# A minibinder at the methionine loop of a nucleotidyltransferase

A methionine projects from a loop of the target, a nucleotidyltransferase family protein from an Acidobacteriota bacterium, shown here as what may be a single domain. Its flexible, nonpolar side chain lies in a site that also offers aromatic rings, charged groups and exposed backbone. A 66-residue minibinder was varied against this site, and each variant was compared with the running best, initially the starting design. All structures and effects described here came from computation, and none was measured in an experiment.

Target sequence: MPSPGAVLKRQLFQIVDALNELQLPYMVIGAFALAAWGRPRATLDIDFMIQTTTVPEALSNRLEELGFHFDEMWNRYNPMVRDFHRRFRSGRTPVDVMLRRDEHDAAAFARRRKKRFNERYLWFPSAEDLLLQKLKVGRPQDLVDAESIVSRMRGKMDRRYLAHWANRLGIRAELAHVLR

Starting binder sequence: MVKVSERRARPFKDYLRKQGIDPGNITYEELLKRVEKTLEREDFYSSSTVALLRSLRRELKRVLAQ

The two are predicted to dock like this:
């Protein structure tokens, strides 16, 4: 039996293959992106952002074909974000499709980094943009993740870019805290 | 003209409408008060919902500070 981590990575690669076949620009975000820029941690979720403002029907159909079904209960309990976040599920594995919602998301897509992940190349946000994404949420785990990115990437991030977006997003205090 | 993003404000306005609060002529100050009230119980909401509410709060504060 393959390990839970191996199964999750296989599922991630199936989704990425579908995105590539559909020519949908994407970024892998969340815990998998920490492998690129922060302190890796265990996860049971697959999170990615697509460049569109809706989930294309073709993508929904491909996710269903792969066994990832629209999570009706979760989406019922989270109606405020239905235009920004759609959850699918395969067994106990949530697949979170994040949609572009603000100016920072557009900037992050323009700055995507293609990085080696296992034997594949995947698209991720830049270290700066992942840090900004974590600070935008700002829950305790997100701040821990943000601190891990700063620790790993200290001296290697564009501080003017971070300051610019922190100002526009209203997270200057949060950014200052994690950079100290 | 400084205004709040409709993509960010509309979901919360729809939520208010479902709670019996007509958002049709709501001022930005009143909208901010209701966002802050909702965030008092952020533990009820998903991470994405909290992020949306916090983003709306930040934007409202920026607009109102001008």
């Amino acid at each position: 039996m393959p390990s839970p981590g191996a199964v999750l990575k296989r599922q991630l690669f199936q989704i990425v293959d579908a995105l590539n076949e559909l020519q949908l620009p994407y970024m892998v975000i969340g815990a998998f992106a920490l492998a690129a820029w922060g302190r890796p941690r265990a996860t049971l979720d697959i999170d990615f952002m697509i460049q569109t403002t809706t989930v294309p029907e073709a993508l929904s159909n491909r996710l269903e074909e792969l066994g990832f079904h629209f999570d009706e209960m979760w989406n019922r309990y989270n109606p405020m974000v239905r235009d920004f976040h759609r959850r699918f599920r395969s067994g106990r594995t949530p697949v979170d499709v994040m949609l572009r919602r603000d100016e920072h998301d557009a900037a992050a897509f323009a700055r995507r980094r293609k990085k080696r992940f296992n034997e594949r190349y995947l698209w991720f946000p830049s270290a700066e943009d992942l840090l900004l994404q974590k600070l935008k949420v700002g829950r305790p785990q997100d701040l821990v993740d943000a601190e891990s990115i700063v620790s790993r990437m200290r001296g290697k991030m564009d501080r003017r870019y971070l300051a610019h977006w922190a100002n526009r997003l209203g997270i200057r205090a949060e950014l200052a805290h994690v950079l100290r | 003209m400084v205004k709040v993003s409709e993509r960010r404000a509309r979901p919360f306005k729809d939520y208010l409408r479902k709670q019996g609060i007509d958002p049709g002529n709501i001022t930005y100050e009143e909208l901010l008060k209701r966002v802050e009230k909702t965030l008092e119980r952020e533990d009820f909401y998903s991470s994405s919902t909290v992020a949306l509410l916090r983003s709306l709060r930040r934007e409202l504060k920026r607009v109102l500070a001008q």

## The surface around Met80 and Phe84

The first variant, p.Leu53Ala, shortened a leucine in the binder's helix 3 that packed against target Met80. It ranked lower, and the model could not place it reliably on the target. Alanine probably lacked the reach to keep the methionine covered.

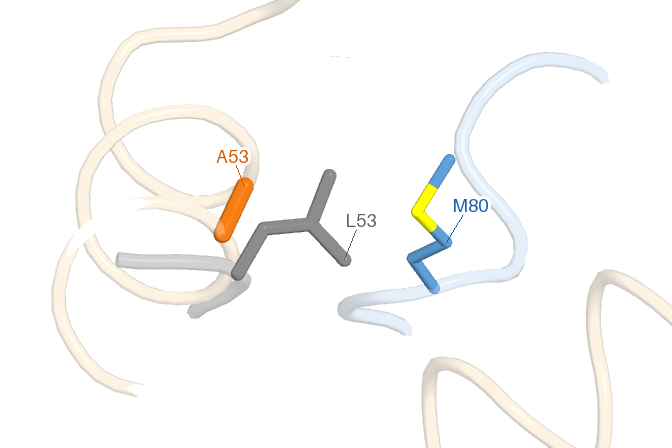
The p.Leu53Ala mutation beside Met80, with the old side chain in gray, the new one in orange and target residues in blue. Here and below, any dashes link polar atoms that lie close in one sampled model; the text follows the consensus of the predictions, so the two can differ.

Next door, binder Leu52 rested on target Phe84, and p.Leu52Trp enlarged it. The result was a predicted loss, with no dependable binding geometry. Tryptophan can pair well with another aromatic ring, but its rigid bulk may not have fitted a space that suited leucine.

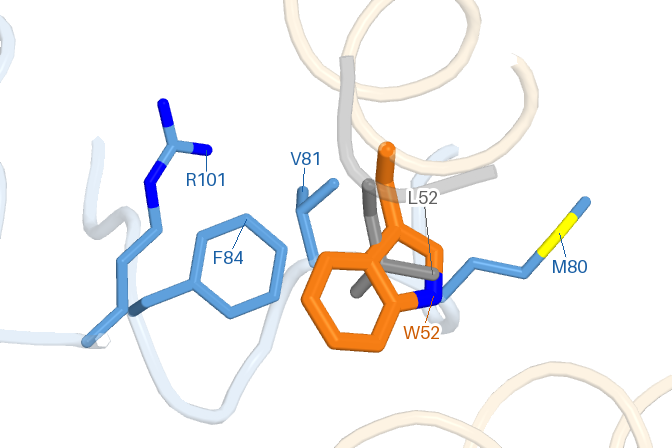
The p.Leu52Trp mutation with target Met80, Val81, Phe84 and Arg101.

From helix 1, binder Tyr15 also lay against target Met80. With p.Tyr15Asn the design ranked far lower, and its placement became uncertain. Aromatic rings associate favorably with methionine's sulfur and methyl group, an interaction that a small polar amide was unlikely to replace.

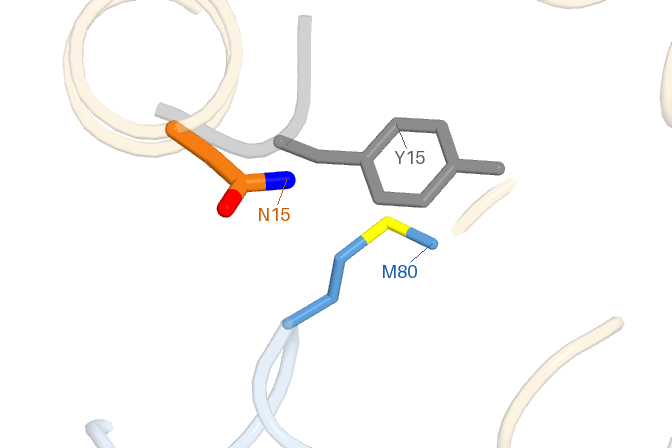
The p.Tyr15Asn variant laid onto the earlier design's pose, beside target Met80.

## Helix 3 and the loop before it

Binder Arg54, in helix 3, hydrogen-bonded to the backbone of target Val137 and Gly138. The mutation p.Arg54Ala left the ranking about the same and was not kept. The alanine only grazed target Lys136, so the arginine's bonds apparently contributed little net benefit, perhaps because water could satisfy the same backbone groups.

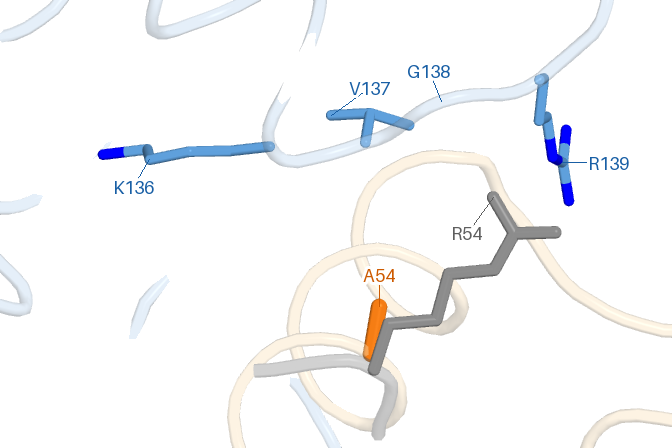
The p.Arg54Ala mutation with target Lys136, Val137, Gly138 and Arg139.

The mutation p.Thr49Tyr put a large ring near the start of helix 3, where the binder's threonine had packed on target Met80. By the model, this variant was less likely to bind, and no clear pose emerged. There may have been too little room for a ring on this side of the methionine.

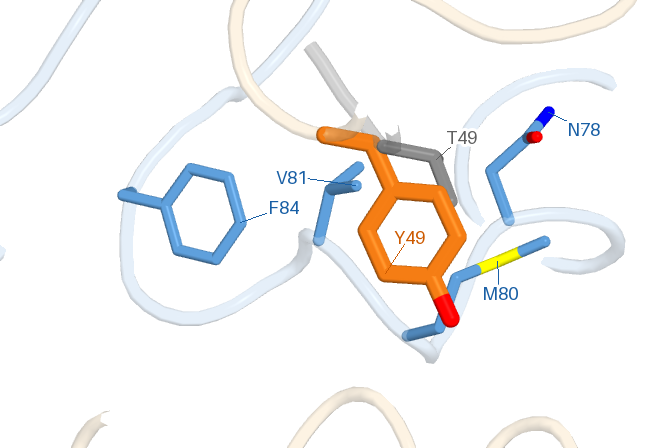
The p.Thr49Tyr mutation with target Asn78, Met80, Val81 and Phe84.

Binder Ser48 sat against target Val81 and His85 and hydrogen-bonded to the histidine. Replacing it through p.Ser48Tyr gave a predicted loss and an unresolved interface. Tyrosine retains a hydroxyl but holds it much farther out, so it probably could neither reproduce the bond nor fit the same space.

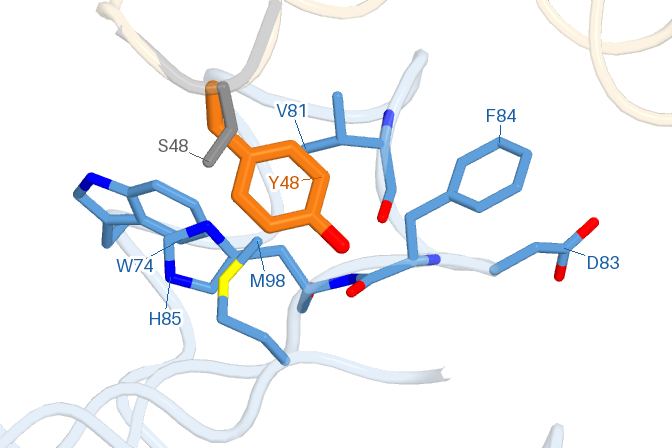
The p.Ser48Tyr variant laid onto the earlier design's pose, with target Trp74, Val81, Phe84 and His85.

Farther along helix 3, binder Arg58 hydrogen-bonded to the backbone of target Lys136 and packed on Gly170 and Ile171. The p.Arg58Val variant ranked far lower and could not be docked with any certainty. Valine is short, donates no side-chain hydrogen bond and suits helices less well, any of which could have mattered.

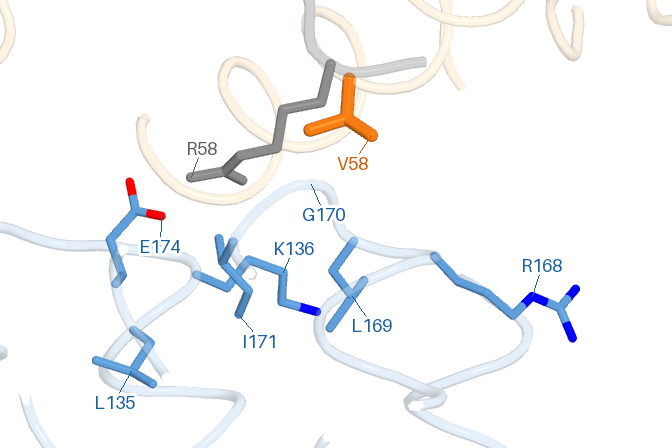
The p.Arg58Val mutation with target Lys136, Gly170 and Ile171.

One variant combined p.Ser46Trp, p.Arg54Thr and p.Arg62Glu. In the loop before helix 3, binder Ser46 had packed on target Trp74 and hydrogen-bonded to Asn78, with a backbone-mediated bond to Arg139. Binder Arg54 had bonded to the backbone of target Val137 and Gly138, while binder Arg62 had just brushed target Gly170. A large predicted loss followed, leaving no trustworthy pose. Crowding by tryptophan or the reversed charge could have contributed, but the effects could not be separated.

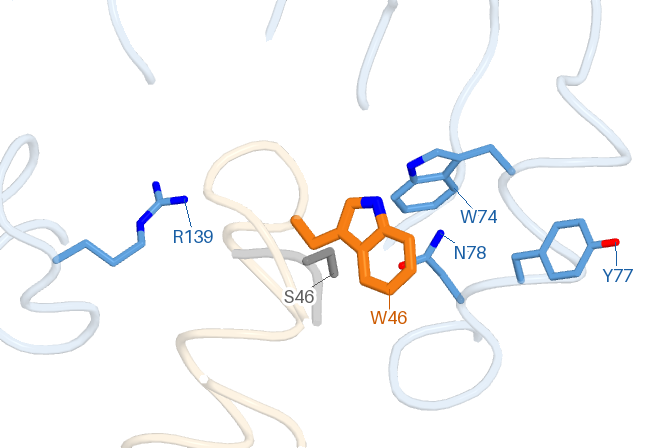
The p.Ser46Trp mutation with target Trp74, Tyr77, Asn78 and Arg139.

## Where helices 1 and 3 meet the target

The mutation p.Tyr15Lys returned to the binder ring that lay on target Met80. This variant was far less likely to bind, by the model, and had no well-defined position. Lysine offers a long aliphatic stem but ends in a charge. Together with the asparagine result, this suggested that the methionine favored a broad, uncharged face here.

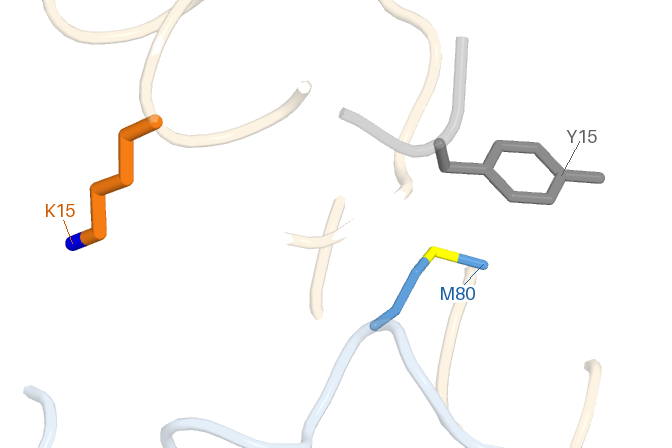
The p.Tyr15Lys variant laid onto the earlier design's pose, beside target Met80.

The next variant carried p.Arg7Gln, p.Ser48Glu and p.Thr49Ser. Binder Arg7, in helix 1, had made slight contact with target Arg101. Binder Ser48 had engaged target Val81 and His85, and binder Thr49 had touched target Met80. The combination ranked lower, and its contacts could not be assigned reliably. Glutamate, like tyrosine, may have been too large for position 48, although no single mutation could be blamed.

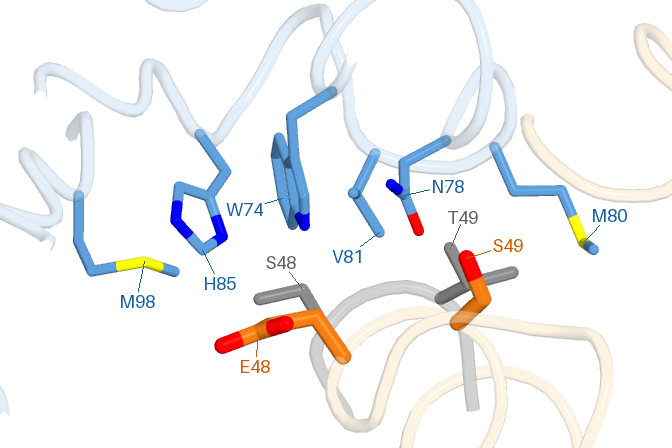
The p.Ser48Glu and p.Thr49Ser mutations with target Met80, Val81 and His85.

Another grouped p.Tyr15Met, p.Thr49Ser and p.Arg58Lys. Binder Tyr15 and Thr49 had both packed on target Met80, and binder Arg58 had reached the target's Lys136 backbone, Gly170 and Ile171. The predicted loss was large, and the model settled on no convincing arrangement. Keeping nonpolar character at 15 and positive charge at 58 was not enough in this combination, perhaps because the shapes of the ring and the guanidinium group mattered.

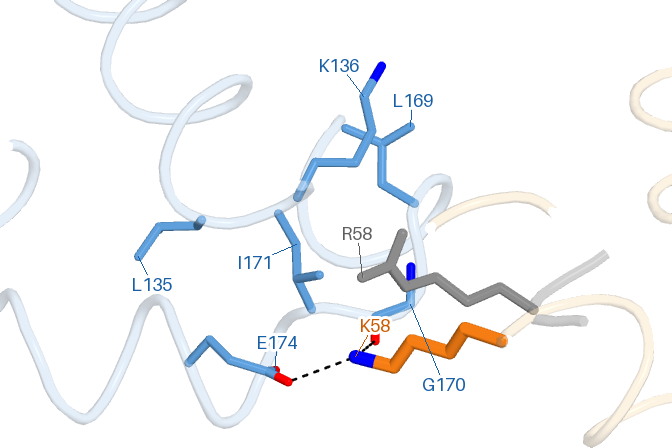
The p.Arg58Lys mutation with target Lys136, Gly170 and Ile171.

## The binder's loops

Binder Ile21 lay in a loop and had no consistent contact with the target. The mutation p.Ile21Val, which removed one carbon, ranked higher and became the running best. Valine made no consistent contact either, and a backbone-mediated hydrogen bond between binder Glu42 and target Arg139 disappeared. The contacts did not explain the gain.

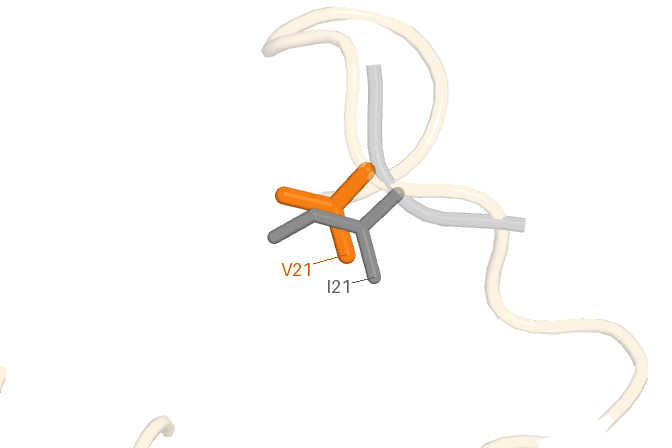
The p.Ile21Val mutation, with no target residue close enough to be drawn.

On that background, p.Ser46Pro replaced the loop serine that packed on target Trp74 and hydrogen-bonded to Asn78. It brought a predicted gain and was carried forward. Proline packed on both residues, and binder Ser47 and Val50 gained contact with target Val137. Binder Arg7 lost its contacts with target Phe84 and the Arg100 backbone, and binder Leu52 lost its contact with target Met80. The compact proline ring may have stiffened the entry to helix 3 while giving the tryptophan a nonpolar partner.

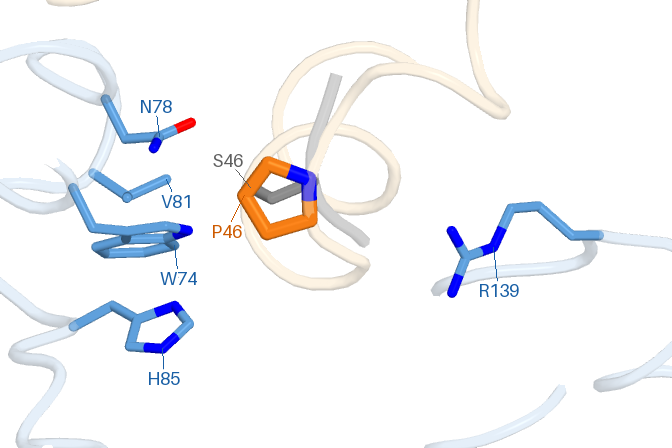
The p.Ser46Pro mutation with target Trp74, Asn78 and Arg139.

## The Met80 loop and nearby charges

The mutations p.Arg7Gln, p.Pro11Gly and p.Thr49Ala were then tried together. Binder Arg7 now hydrogen-bonded to the backbone of target Arg101, while binder Pro11, in helix 1, and Thr49 packed on target Met80. The variant ranked far lower, with no secure placement. All three side chains had become smaller, but which loss mattered was unclear.

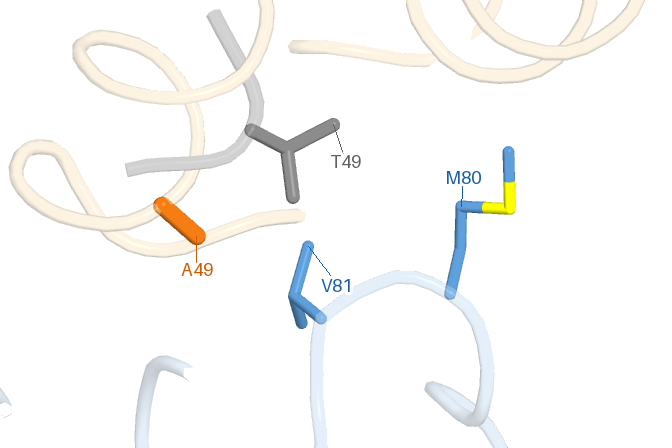
The p.Thr49Ala mutation with target Met80 and Val81.

A related variant joined p.Pro11Gly and p.Thr49Ala, again at the two Met80 contacts, with p.Ala51Glu, at a helix 3 alanine that packed on target Val137. By the model it was more likely to bind, and it became the running best. Binder Gly11 only skimmed target Met80, as did Ala49, which also brushed Val81. Binder Glu51 formed salt bridges with target Arg101 and Lys136 and packed on Lys136 and Val137, despite the like charge of Asp102 nearby.

Binder Arg7 traded its bond to the target's Arg101 backbone for bonds to the Asp83 and Arg100 backbone, and regained contact with Phe84. Binder Ser47 and Ser48 lost packing on target Val137 and Val81, respectively. Charge pairing was a plausible source of the gain, but this variant differed from the previous one both in adding Glu51 and in keeping Arg7, so neither could take sole credit.

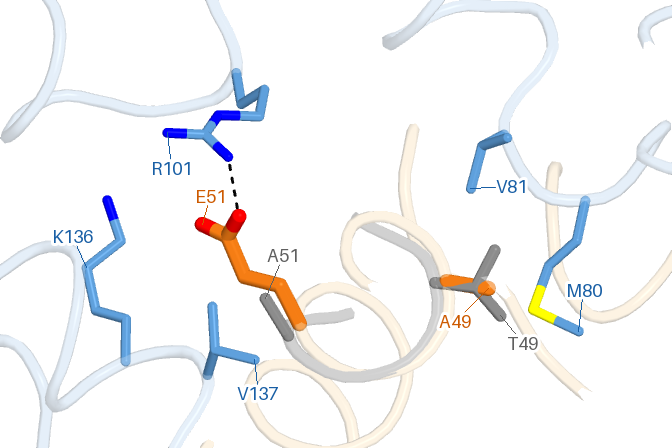
The p.Ala51Glu and p.Thr49Ala mutations with target Met80, Val81, Arg101, Lys136 and Val137.

In helix 1, p.Asp14Asn neutralized a binder aspartate that lay only lightly against target Arg82. The ranking was essentially unchanged, and the running best stood. Asparagine made faint contact with target Pro79 and Arg82. Binder Arg7 regained its bond to the target's Arg101 backbone, while binder Glu51 lost its salt bridge to that arginine and binder Phe12 lost contact with target Met80. The charge at this peripheral position seemed to matter little.

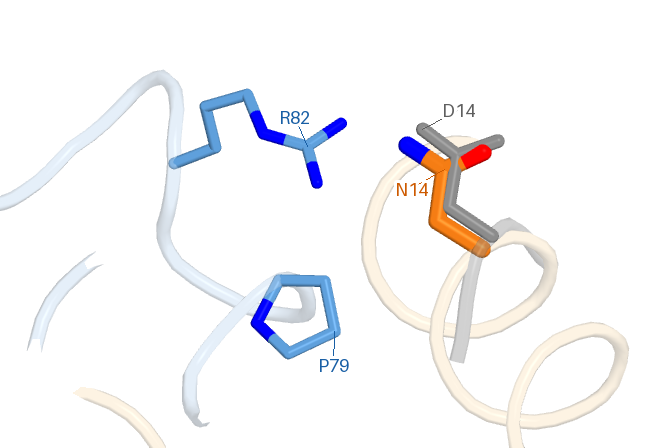
The p.Asp14Asn mutation with target Pro79 and Arg82.

## The surface around Lys136 and Val137

Binder Val50, in helix 3, packed on target Val137 and Arg139. The similarly shaped replacement p.Val50Thr gave no clear predicted gain or loss and was not adopted. Threonine kept both contacts and added a hydrogen bond to Arg139, while binder Tyr45 lost contact with target Met80. The new bond may only have repaid the cost of taking a hydroxyl out of water.

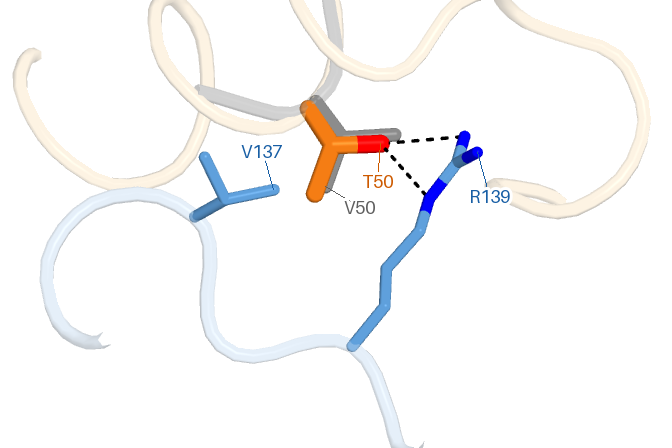
The p.Val50Thr mutation with target Val137 and Arg139.

The mutation p.Arg58Glu reversed the charge of the binder residue that bonded to the target's Lys136 backbone and packed on Gly170 and Ile171. It ranked lower. Glutamate retained only the Gly170 contact, and a salt bridge between binder Arg8 and target Asp102 was also lost. A carboxylate cannot donate a hydrogen bond to a backbone carbonyl, and the results at this position were all consistent with a preference for arginine's long reach and broad donor group.

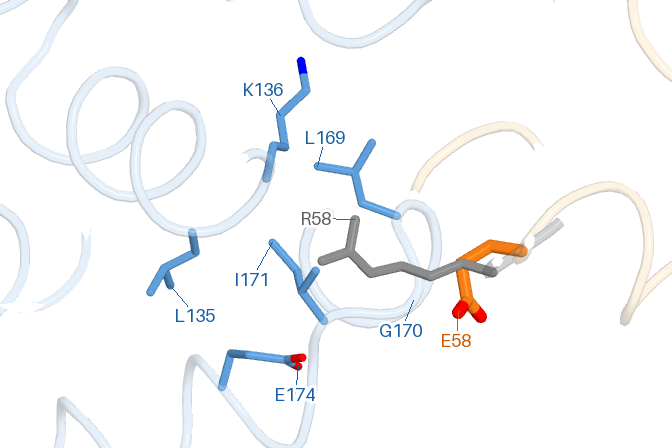
The p.Arg58Glu mutation with target Lys136, Gly170 and Ile171.

## The whole interface

The best design overall carried p.Pro11Gly, p.Ile21Val, p.Ser46Pro, p.Thr49Ala and p.Ala51Glu. It ranked far higher than the starting design, and its interface was predicted with confidence.

Final binder sequence: MVKVSERRARGFKDYLRKQGVDPGNITYEELLKRVEKTLEREDFYPSSAVELLRSLRRELKRVLAQ

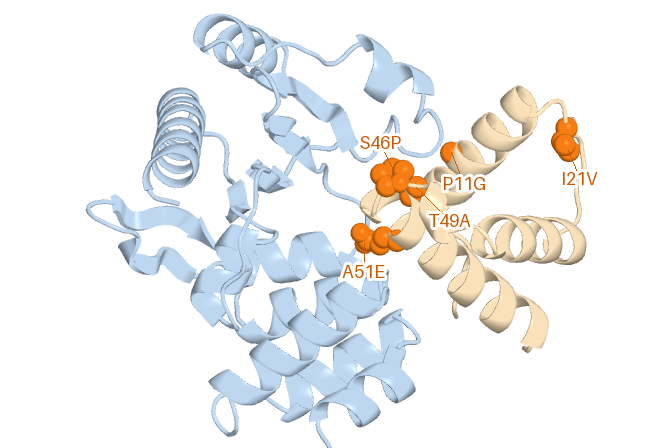
The final complex, with the target in pale blue, the binder in pale orange and side chains that differ from the start as orange spheres.

The predictions favored a nonpolar cradle for target Met80 and Phe84, with an aromatic ring at binder position 15 and leucine-sized side chains at 52 and 53, joined in the final model by Phe12 and Tyr45. They also favored small residues at 48 and 49, with serine at 48 bonding to target His85, and proline at 46 against target Trp74. Valine at 21 helped for reasons the contacts did not reveal.

Around this core, the model preferred arginine at binder position 58, reaching the target's Lys136 backbone. Glutamate at 51, between target Arg101 and Lys136, and arginine at 7 belonged to the best combination, though neither was tested alone. Positions 14, 50 and 54 tolerated the single changes tried. The predictions argued against polar or charged replacements for Tyr15, shrinking Leu53, bulky rings at 48, 49 or 52, and short or acidic side chains at 58.